The target is the NlpC/P60 domain-containing protein of Simonsiella muelleri.

Target sequence: MKKIGFVCLILSLAACNVSHQPKSNQSPPPKSKQSHQSIEQSQDHFSLINQAMMQSQGRVKAVLAETRKMTLMQEIIKGGCWDFLDTAWTRAGVPRQARQIIYANKIGGTYANPNQLQIGDWIYYVNHSYHDIEHSGMFIGWTDKPRHIGLILSYAGEHRAEPARYREYDLSHVYHITRAE

Starting nanobody, numbered sequentially along the chain: DVQLVESGGGLVQAGGSLRVSCAASGRTESVLVRGWFRQAPGKEREFVAAIVWTDDFTYYADSVKGRFTISRDSAKNTVYLQMNSLKPEDTAVYYCAAFDYLYDSSTSVLTLKPYWGQGTQVTVSS

The two are predicted to dock like this:
């Protein structure tokens, strides 16, 4: 039952256990490059998180608030990306039977239309730009909708010993959408 | 480039109250999530409370809900923690925390960078 009948189990040779991804995000950060542009982009992305909270109500707001709390607490959850969001949604009052599947297909099939995504959606997507790795996370909003770039709260799994974080992803290949409403 | 200075710690009897303050200075316009953590001797630092500056949403650890209240004064760039019904297990060094969301365009990650104050001791005697 635990994740056995879910997409992560069948296709997840590494979907929720992508903790073995190289930590190649260690490009040398030039301190001088934290300029006005870098600060403006950070404020724009933070504003998107804030807008998601302000525009949401009910169960959607509850899951957004809980995941933000877990990030601030630096919380590490046993398991992978599914376990993190399952924990957050359950704590927020959205147990498994209250979750609605909005879209479901297989990798390589037809992917969801970007217009189907709503703030707070729990999505699964393929990252073709990084080893075709499957990811899941919670959709926060679009940073560049025409290019299908969205901000996602994601958790890489306990093996990384890292809390969840916000990251931009190409969301052209979303194959599963679960909604808290 | 954010400096956090706590004040207001001290010794108090169980059942009493205490208010700690954290004033922020420096580059604070992007540091929009503030909070408190605490660390008792021999234990890991643990979350206590946080407030999001932009929407006033507040978070509390379960162990302090109903007893502690986080609040802010934007004009003074200060966050407060009002601690009521104090118990001996609340004894700890209380650290002010501020979180800066920094976007790294090379990784597309919005990194959560914490800033910490020096801490203020709160001791609750039986």
């Amino acid at each position: 039952m635990k994740k056995i009948g879910f997409v992560c189990l069948i296709l997840s040779l590494a979907a929720c256990n992508v903790s073995h991804q190289p930590k190649s995000n260690q490009s040398p950060p030039p301190k001088s490059k934290q300029s006005h542009q870098s600060i403006e982009q950070s404020q724009d992305h933070f504003s998107l998180i804030n807008q998601a909270m302000m525009q949401s109500q009910g169960r959607v707001k509850a899951v957004l608030a809980e995941t933000r709390k877990m990030t601030l607490m630096q919380e590490i959850i046993k398991g992978g990306c599914w376990d993190f969001l399952d924990t957050a949604w359950t704590r927020a009052g959205v147990p498994r039977q209250a979750r609605q599947i909005i879209y479901a297909n297989k990798i390589g099939g037809t992917y969801a239309n970007p217009n189907q995504l709503q703030i707070g959606d729990w999505i699964y997507y393929v990252n073709h730009s990084y080893h075709d790795i499957e990811h899941s996370g919670m959709f926060i909003g679009w940073t560049d909708k025409p290019r299908h770039i969205g901000l996602i709260l994601s958790y890489a799994g306990e093996h990384r010993a890292e809390p969840a974080r916000y990251r931009e992803y190409d969301l052209s290949h979303v194959y599963h959408i679960t909604r808290a409403e | 480039d954010v400096q956090l200075v706590e004040s207001g710690g001290g010794l108090v009897q169980a059942g009493g109250s205490l208010r700690v303050s954290c004033a922020a200075s420096g580059r604070t316009e992007s540091v929009l999530v503030r909070g408190w953590f605490r660390q008792a001797p021999g234990k890991e630092r643990e979350f206590v409370a946080a407030i999001v500056w932009t929407d006033d949403f507040t978070y509390y650890a379960d162990s302090v809900k109903g007893r502690f209240t986080i609040s802010r004064d934007s004009a003074k760039n200060t966050v407060y923690l009002q601690m009521n019904s104090l118990k001996p297990e609340d004894t700890a060094v209380y650290y002010c925390a501020a979180f800066d969301y920094l976007y790294d365009s090379s990784t597309s990650v919005l990194t959560l960078k914490p800033y910490w104050g020096q801490g203020t001791q709160v001791t609750v005697s039986s």

All structures and binding effects described here are computed predictions, not experimental observations.

The variant F99N/Y103D/L112V can be called a heavy loser in predicted binding. In the baseline, CDR3 Tyr103 lies against target Gln41, Ser42, His45 and Glu168, hydrogen-bonding to Ser42 and Glu168, whereas the short Asp103 contacts only target Ser38. Binder Asn99 trades packing on target Leu72 for a backbone hydrogen bond, and binder Val112 moves from target Thr71 and Leu72 to Gln74. Losing the Tyr103 network is a plausible cause, although it is not isolated here.

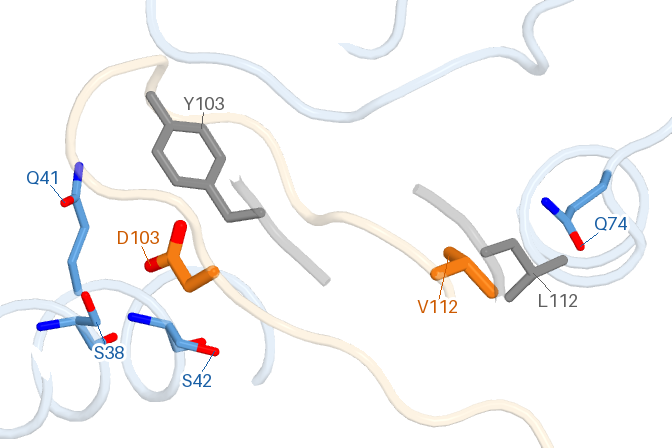
Y103D and L112V near target Ser38, Gln41, Ser42 and Gln74, with the old binder laid onto the new pose (old side chains gray, new orange, target blue). Throughout, dashed lines are the polar contacts of just the one model drawn; some don't hold up in repeat predictions, and the text doesn't count them.

The predicted outcome of D55A/Y59L/Y101W is a large loss of binding. In CDR2, Ala55 gives up the salt bridge to target Arg68 and gains nothing in return. Binder Leu59 still rests on target Ala65, Arg68 and Lys69, but lacks the hydrogen bonds of tyrosine and its reach to Leu72. CDR3 Trp101 keeps the contacts of Tyr101, including target Phe46, Ile49 and Tyr166, so the visible damage lies mainly in CDR2.

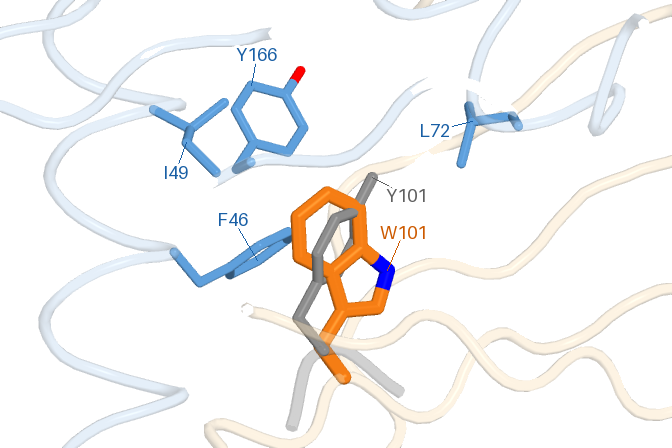
Y101W with target Phe46, Ile49, Leu72 and Tyr166.

When introduced into the nanobody, Y103F/V109D/L110F is predicted to impair binding severely. No reliable pose emerges, so only the baseline contacts offer clues. Binder position 103 loses the hydroxyl available to target Glu168, and a charge replaces the valine lying against target Arg167. A larger ring replaces binder Leu110, which fits against target His45 and Tyr166 and pairs with the Tyr166 backbone.

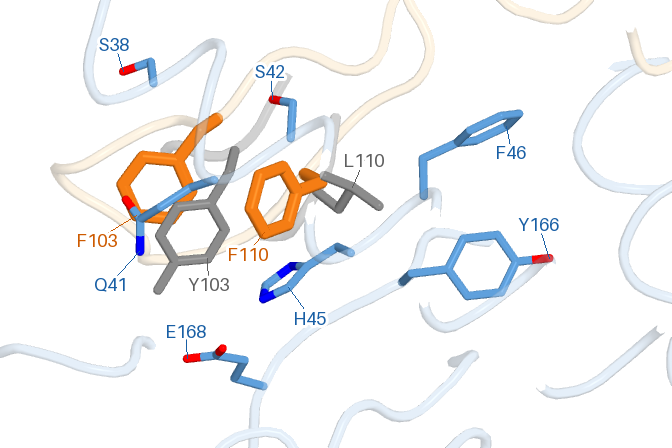
Y103F and L110F with target Ser42, His45, Tyr166 and Glu168.

Modelling of L112P indicates essentially unaltered binding. CDR3 Leu112 packs against target Thr71 and Leu72, while proline only grazes Thr71 and Gln74. Binder Tyr59 and Tyr60 also shed some contacts. The leucine's packing therefore appears dispensable, and the starting design remains the baseline.

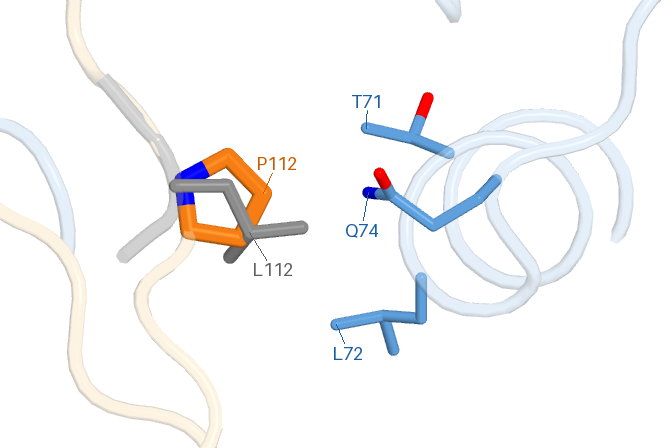
L112P with target Thr71, Leu72 and Gln74.

If L32N/F57I is engineered into the nanobody, the target is expected to find it a tighter partner. CDR1 Asn32 lies against target Phe46, as leucine did. CDR2 Phe57 packed on target Met53 and Ala65, whereas Ile57 only brushes Met53 and Arg68, and binder Phe99 slips off target Leu72. These contacts do not explain the gain, and neither mutation can be credited alone. Both enter the baseline.

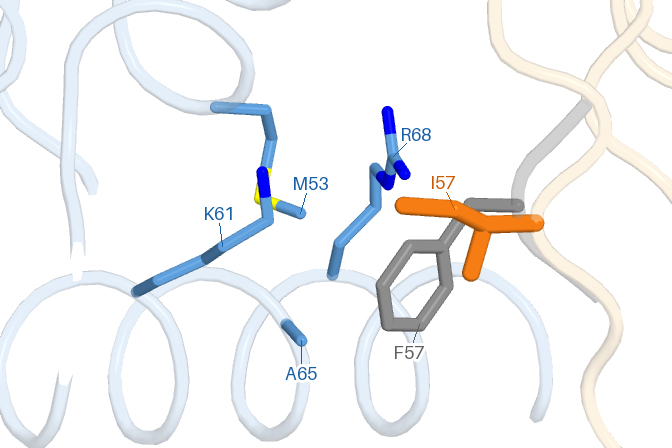
F57I with target Met53, Ala65 and Arg68.

V52K/Y103V/S108Q counts as a pronounced loser in predicted binding. The complex cannot be modelled with confidence. CDR2 Val52 sat against target Arg68, where a lysine could suffer charge repulsion, and binder Val103 lacks both the ring and the hydroxyl of tyrosine. Binder Ser108 paired with target Glu168 through the backbone, which glutamine could in principle preserve.

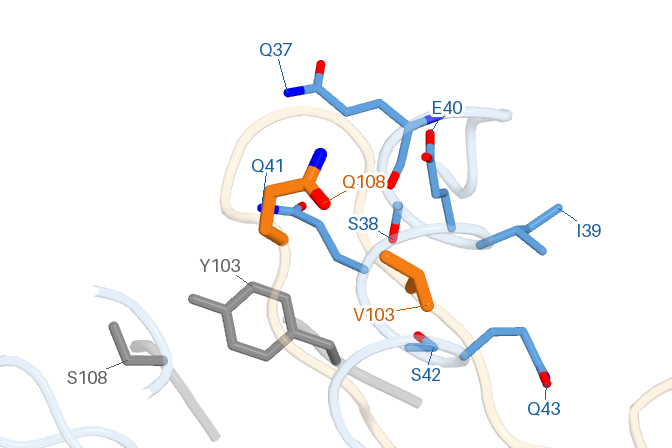
Y103V and S108Q, laid onto the earlier design's pose, with target Ser38, Gln41 and Ser42.

The computed outcome of L102Y is no real change in binding. CDR3 Leu102 makes only glancing contact with target Gln34 and Ser42, and tyrosine is similarly marginal against Ser38 and Ser42. Binder Phe99 regains target Leu72 without evident benefit. Position 102 seems peripheral, and the baseline keeps leucine.

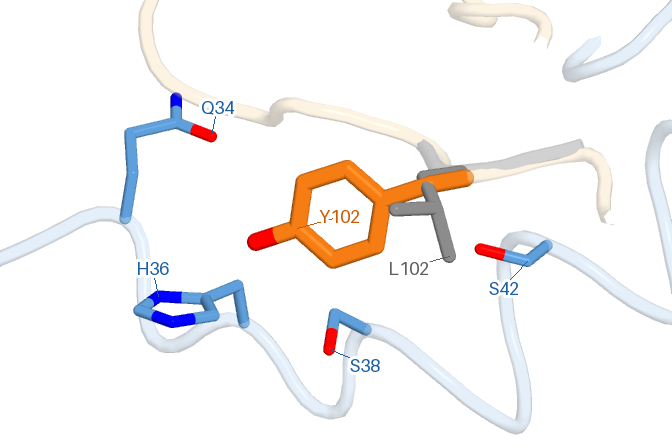
L102Y with target Gln34, Ser38 and Ser42.

Once introduced, L112N has no appreciable effect on predicted binding. The binder's leucine contact with target Leu72 gives way to light touches on Thr71, Gln74, Ala164 and Arg165. Tolerance of a polar amide as well as proline suggests that this position need not be a hydrophobic anchor. The mutation is not retained.

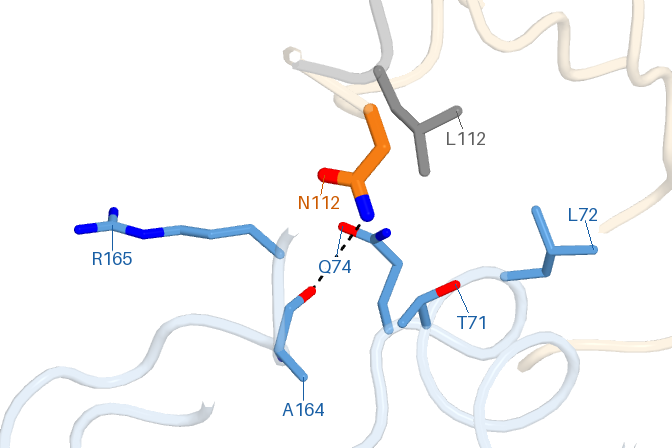
L112N with target Thr71, Leu72, Gln74, Ala164 and Arg165.

For D55V, the prediction is improved binding. CDR2 Asp55 formed a salt bridge with target Arg68, whereas valine packs on target Asn50 and Met54. Binder Ile57 gains target Asn50, and framework Phe37 and Phe47 gain target Met73 and Lys69, respectively, although binder Thr54 and Tyr59 each lose a hydrogen bond. Nonpolar packing on this helix is apparently worth more than the ion pair, and alanine, tried earlier, may have been too short to supply it. Val55 joins the baseline.

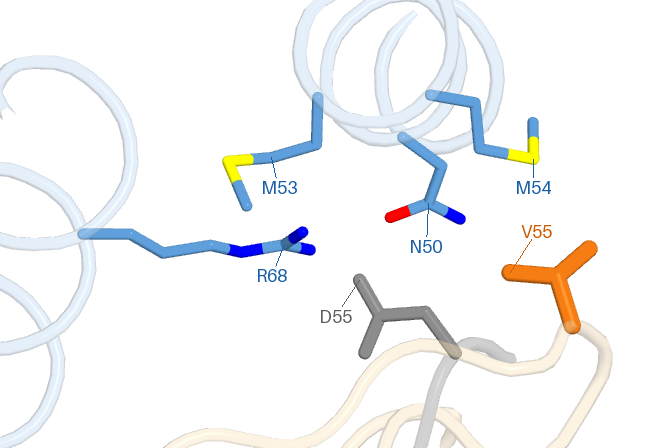
D55V with target Asn50, Met53, Met54 and Arg68.

With E29S/F99Y/S108R in place, the target is predicted to find the nanobody a tighter partner. CDR3 Tyr99 keeps the ring packing on target Leu72 and adds a hydrogen bond to its backbone, combining what phenylalanine and asparagine offered separately. Binder Arg108 preserves the backbone pairing and packing with target Glu168, without a salt bridge, and CDR1 position 29 has no persistent contact before or after. The added hydrogen bond may contribute, but it is not tested alone. All three mutations are carried forward.

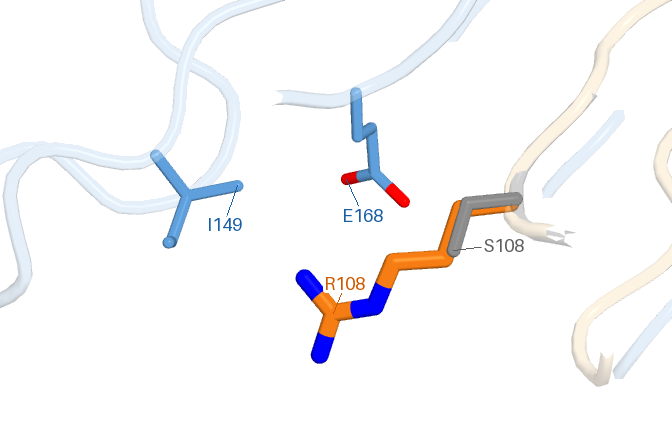
S108R with target Ile149 and Glu168.

Y99V/R108N/V109N can be classed as a major loser in predicted binding. No dependable pose is obtained. Binder Val99 cannot reproduce the tyrosine's hydrogen bond to target Leu72. The paired asparagines alter the CDR3 segment that runs along the target strand, where Arg108 met target Glu168 and Val109 met target Ser24, Arg165 and Arg167. Disruption at either site could account for the result.

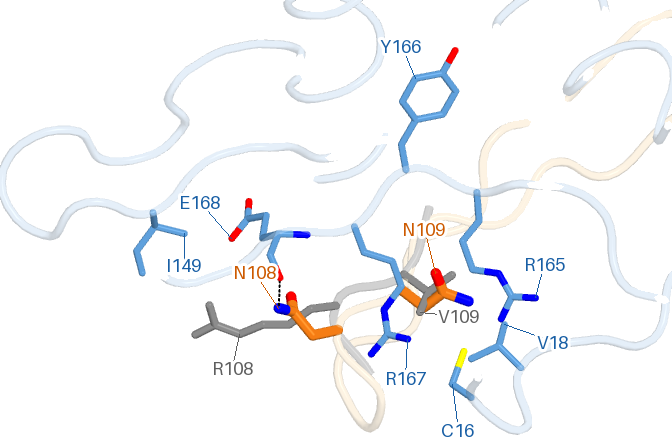
V109N and R108N with target Arg165, Tyr166, Arg167 and Glu168.

The modelled outcome of Y59F/Y103V/L112R is a steep loss of binding. The binding mode again becomes uncertain. Binder Phe59 lacks the hydroxyl available to target Arg68, and binder Val103 is too small to span the tyrosine's site. Binder Arg112 brings a long, charged side chain to the spot where leucine met target Thr71, Leu72 and Tyr166. Their individual effects cannot be separated.

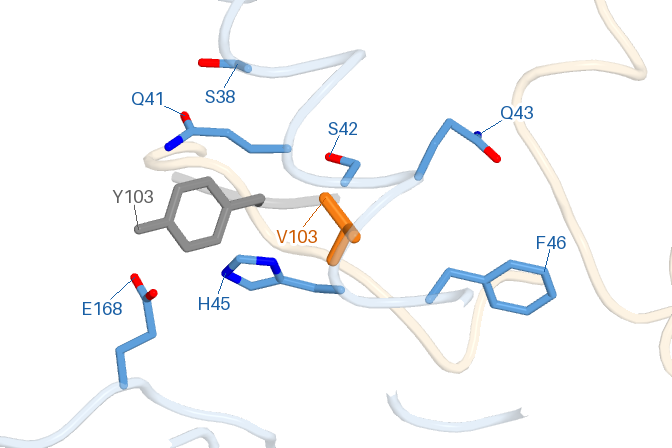
Y103V, laid onto the earlier design's pose, with target Gln41, Ser42, His45 and Glu168.

Introduced on its own, L112V leaves predicted binding about the same. The shorter binder side chain keeps target Tyr166 but no longer reaches Thr71 or Leu72. This suggests that the loss with F99N/Y103D/L112V arose mainly from the other mutations, although the baseline has since changed. Leucine is kept.

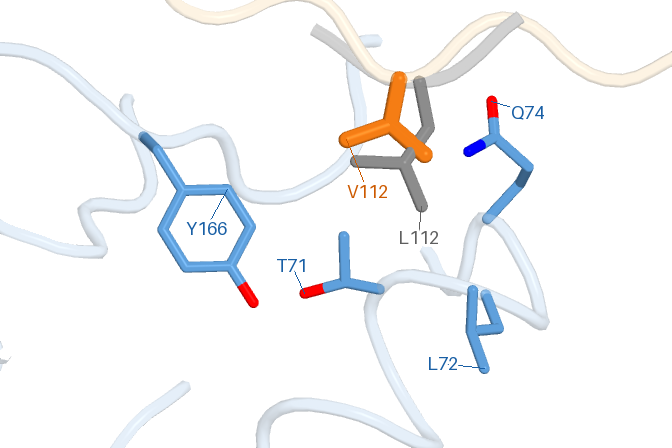
L112V with target Thr71, Leu72, Gln74 and Tyr166.

The calculation for Y101S/L110E gives impaired binding. Binder Tyr101 covered target Phe46 and Ile49 and, in this baseline, hydrogen-bonded to Arg68, while serine scarcely reaches Phe46. Binder Glu110 loses the leucine's packing on target Ser42, His45 and Tyr166, along with the backbone pairing to Tyr166. The pose shifts, and binder Tyr59 and Tyr103 lose hydrogen bonds. A new salt bridge from binder Arg108 to target Glu168 does not compensate, probably because a largely hydrophobic patch is left poorly filled.

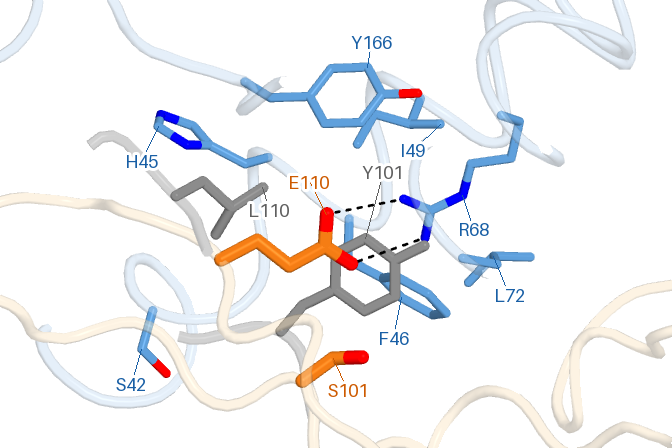
L110E and Y101S with target His45, Phe46, Ile49, Arg68 and Tyr166.

If Y101W alone is built into the baseline, the target is expected to find it a looser partner. The binder's indole packs on target Phe46 and Tyr166 but loses Ile49 and the hydrogen bond to Arg68. Binder Ile57 and Leu112 also lose target Met54 and Tyr166, respectively. With the serine result, this suggests that the site suits the size and hydroxyl of tyrosine. Tryptophan may thus also have contributed to the loss with D55A/Y59L/Y101W.

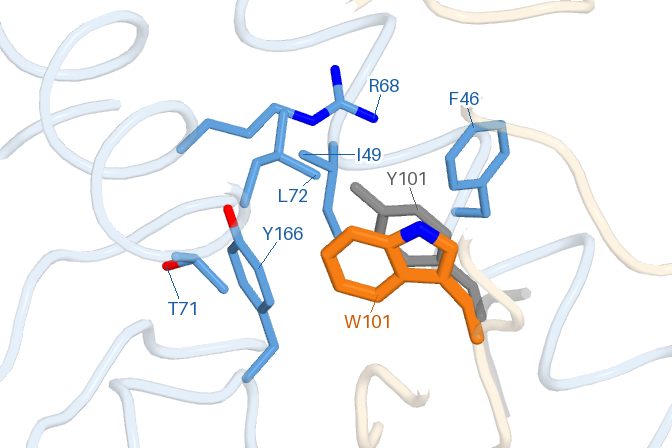
Y101W with target Phe46, Ile49, Arg68 and Tyr166.

N32I/Y103S/V109D rates as a substantial loser in predicted binding. Binder Ile32 retains target Phe46, and binder Asp109 forms salt bridges with target Arg165 and Arg167, but binder Ser103 makes no lasting contact. The pose shifts, and binder Val55 and Ile57 leave target Asn50. Charge complementarity at position 109 does not rescue the variant, plausibly because the aromatic anchor at 103 is gone.

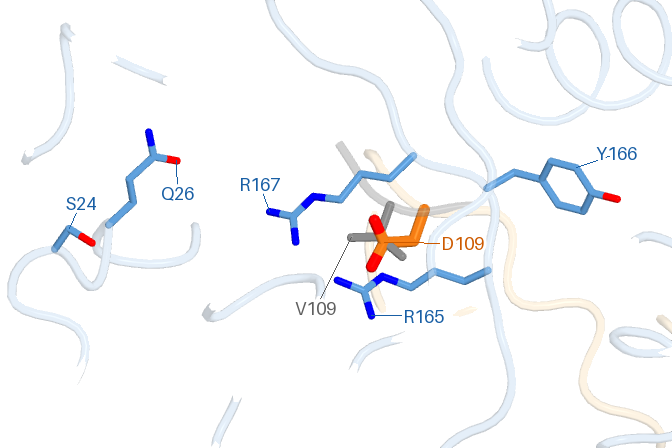
V109D with target Ser24, Arg165 and Arg167.

The expected outcome of A50I/V109L is a loss of binding. CDR2 Ile50 packs on target Leu72, which alanine only skimmed, and binder Leu109 keeps target Arg165 and Arg167 but loses Ser24. Elsewhere, binder Phe37 leaves target Met73, binder Ile57 leaves target Asn50, and binder Tyr59 loses its hydrogen bond to target Arg68. The added bulk may unsettle neighbouring contacts, though either mutation could be responsible.

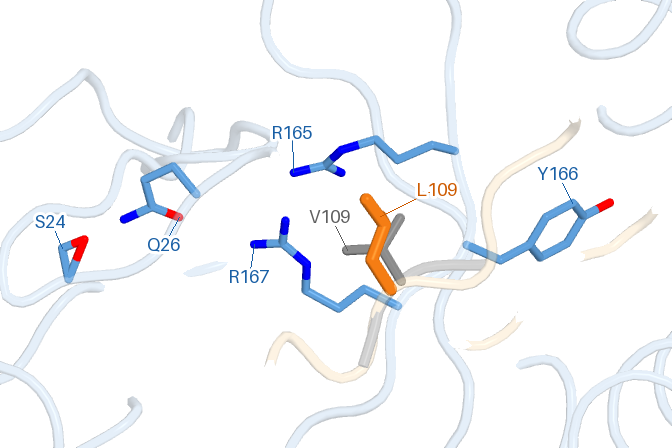
V109L with target Ser24, Arg165 and Arg167.

When placed in the baseline, Y103W has little effect on predicted binding. The binder's tryptophan covers target Gln41, Ser42, His45 and Glu168 as tyrosine does, and keeps its backbone hydrogen bond to Ser42. A hydrogen bond to target Gln41 replaces the one to Glu168, while binder Thr107 loses its bond to target Arg167. A large ring with a hydrogen-bond donor appears sufficient here. The baseline keeps tyrosine.

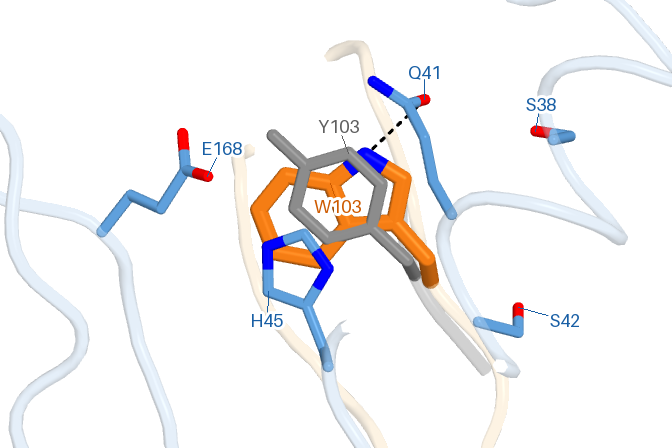
Y103W with target Gln41, Ser42, His45 and Glu168.

The best design overall carries E29S/L32N/D55V/F57I/F99Y/S108R. It has a confidently modelled interface and is predicted to bind far better than the starting nanobody.

Final sequence: DVQLVESGGGLVQAGGSLRVSCAASGRTSSVNVRGWFRQAPGKEREFVAAIVWTVDITYYADSVKGRFTISRDSAKNTVYLQMNSLKPEDTAVYYCAAYDYLYDSSTRVLTLKPYWGQGTQVTVSS

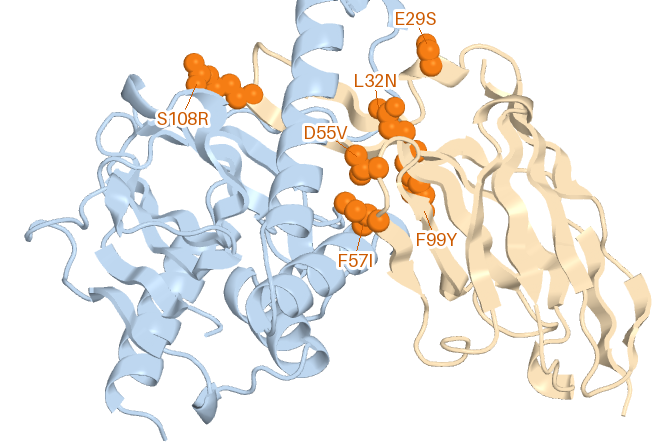
The whole final complex, with the target in pale blue, the binder in pale orange and side chains that differ from the start as orange spheres.

The predictions favor a binder whose CDR3 presents aromatic side chains with hydrogen-bonding groups to the target helices. Position 103 takes tyrosine or tryptophan against target Gln41, Ser42, His45 and Glu168. Position 101 prefers tyrosine against target Phe46, Ile49 and Arg68, and the best design places Tyr99 on target Leu72. Binder residues 107 to 110 bond through their backbone to the target strand from Tyr166 to Glu168, and Val109 and Leu110 are the safest choices there. In CDR2, the predictions favor Val55 on target Asn50 and Met54, with Ile57 alongside and Tyr59 retained against target Ala65, Arg68 and Lys69. Binder position 102 tolerates tyrosine, and position 112 tolerates proline, asparagine and valine.

The predictions disfavor tryptophan at binder position 101. They also argue against small residues at 101 or 103, a charge at 110 and added bulk at 50 and 109, although these appear only in combined mutations. Across these variants, salt bridges appear to be a poor substitute for well-fitted packing and backbone pairing.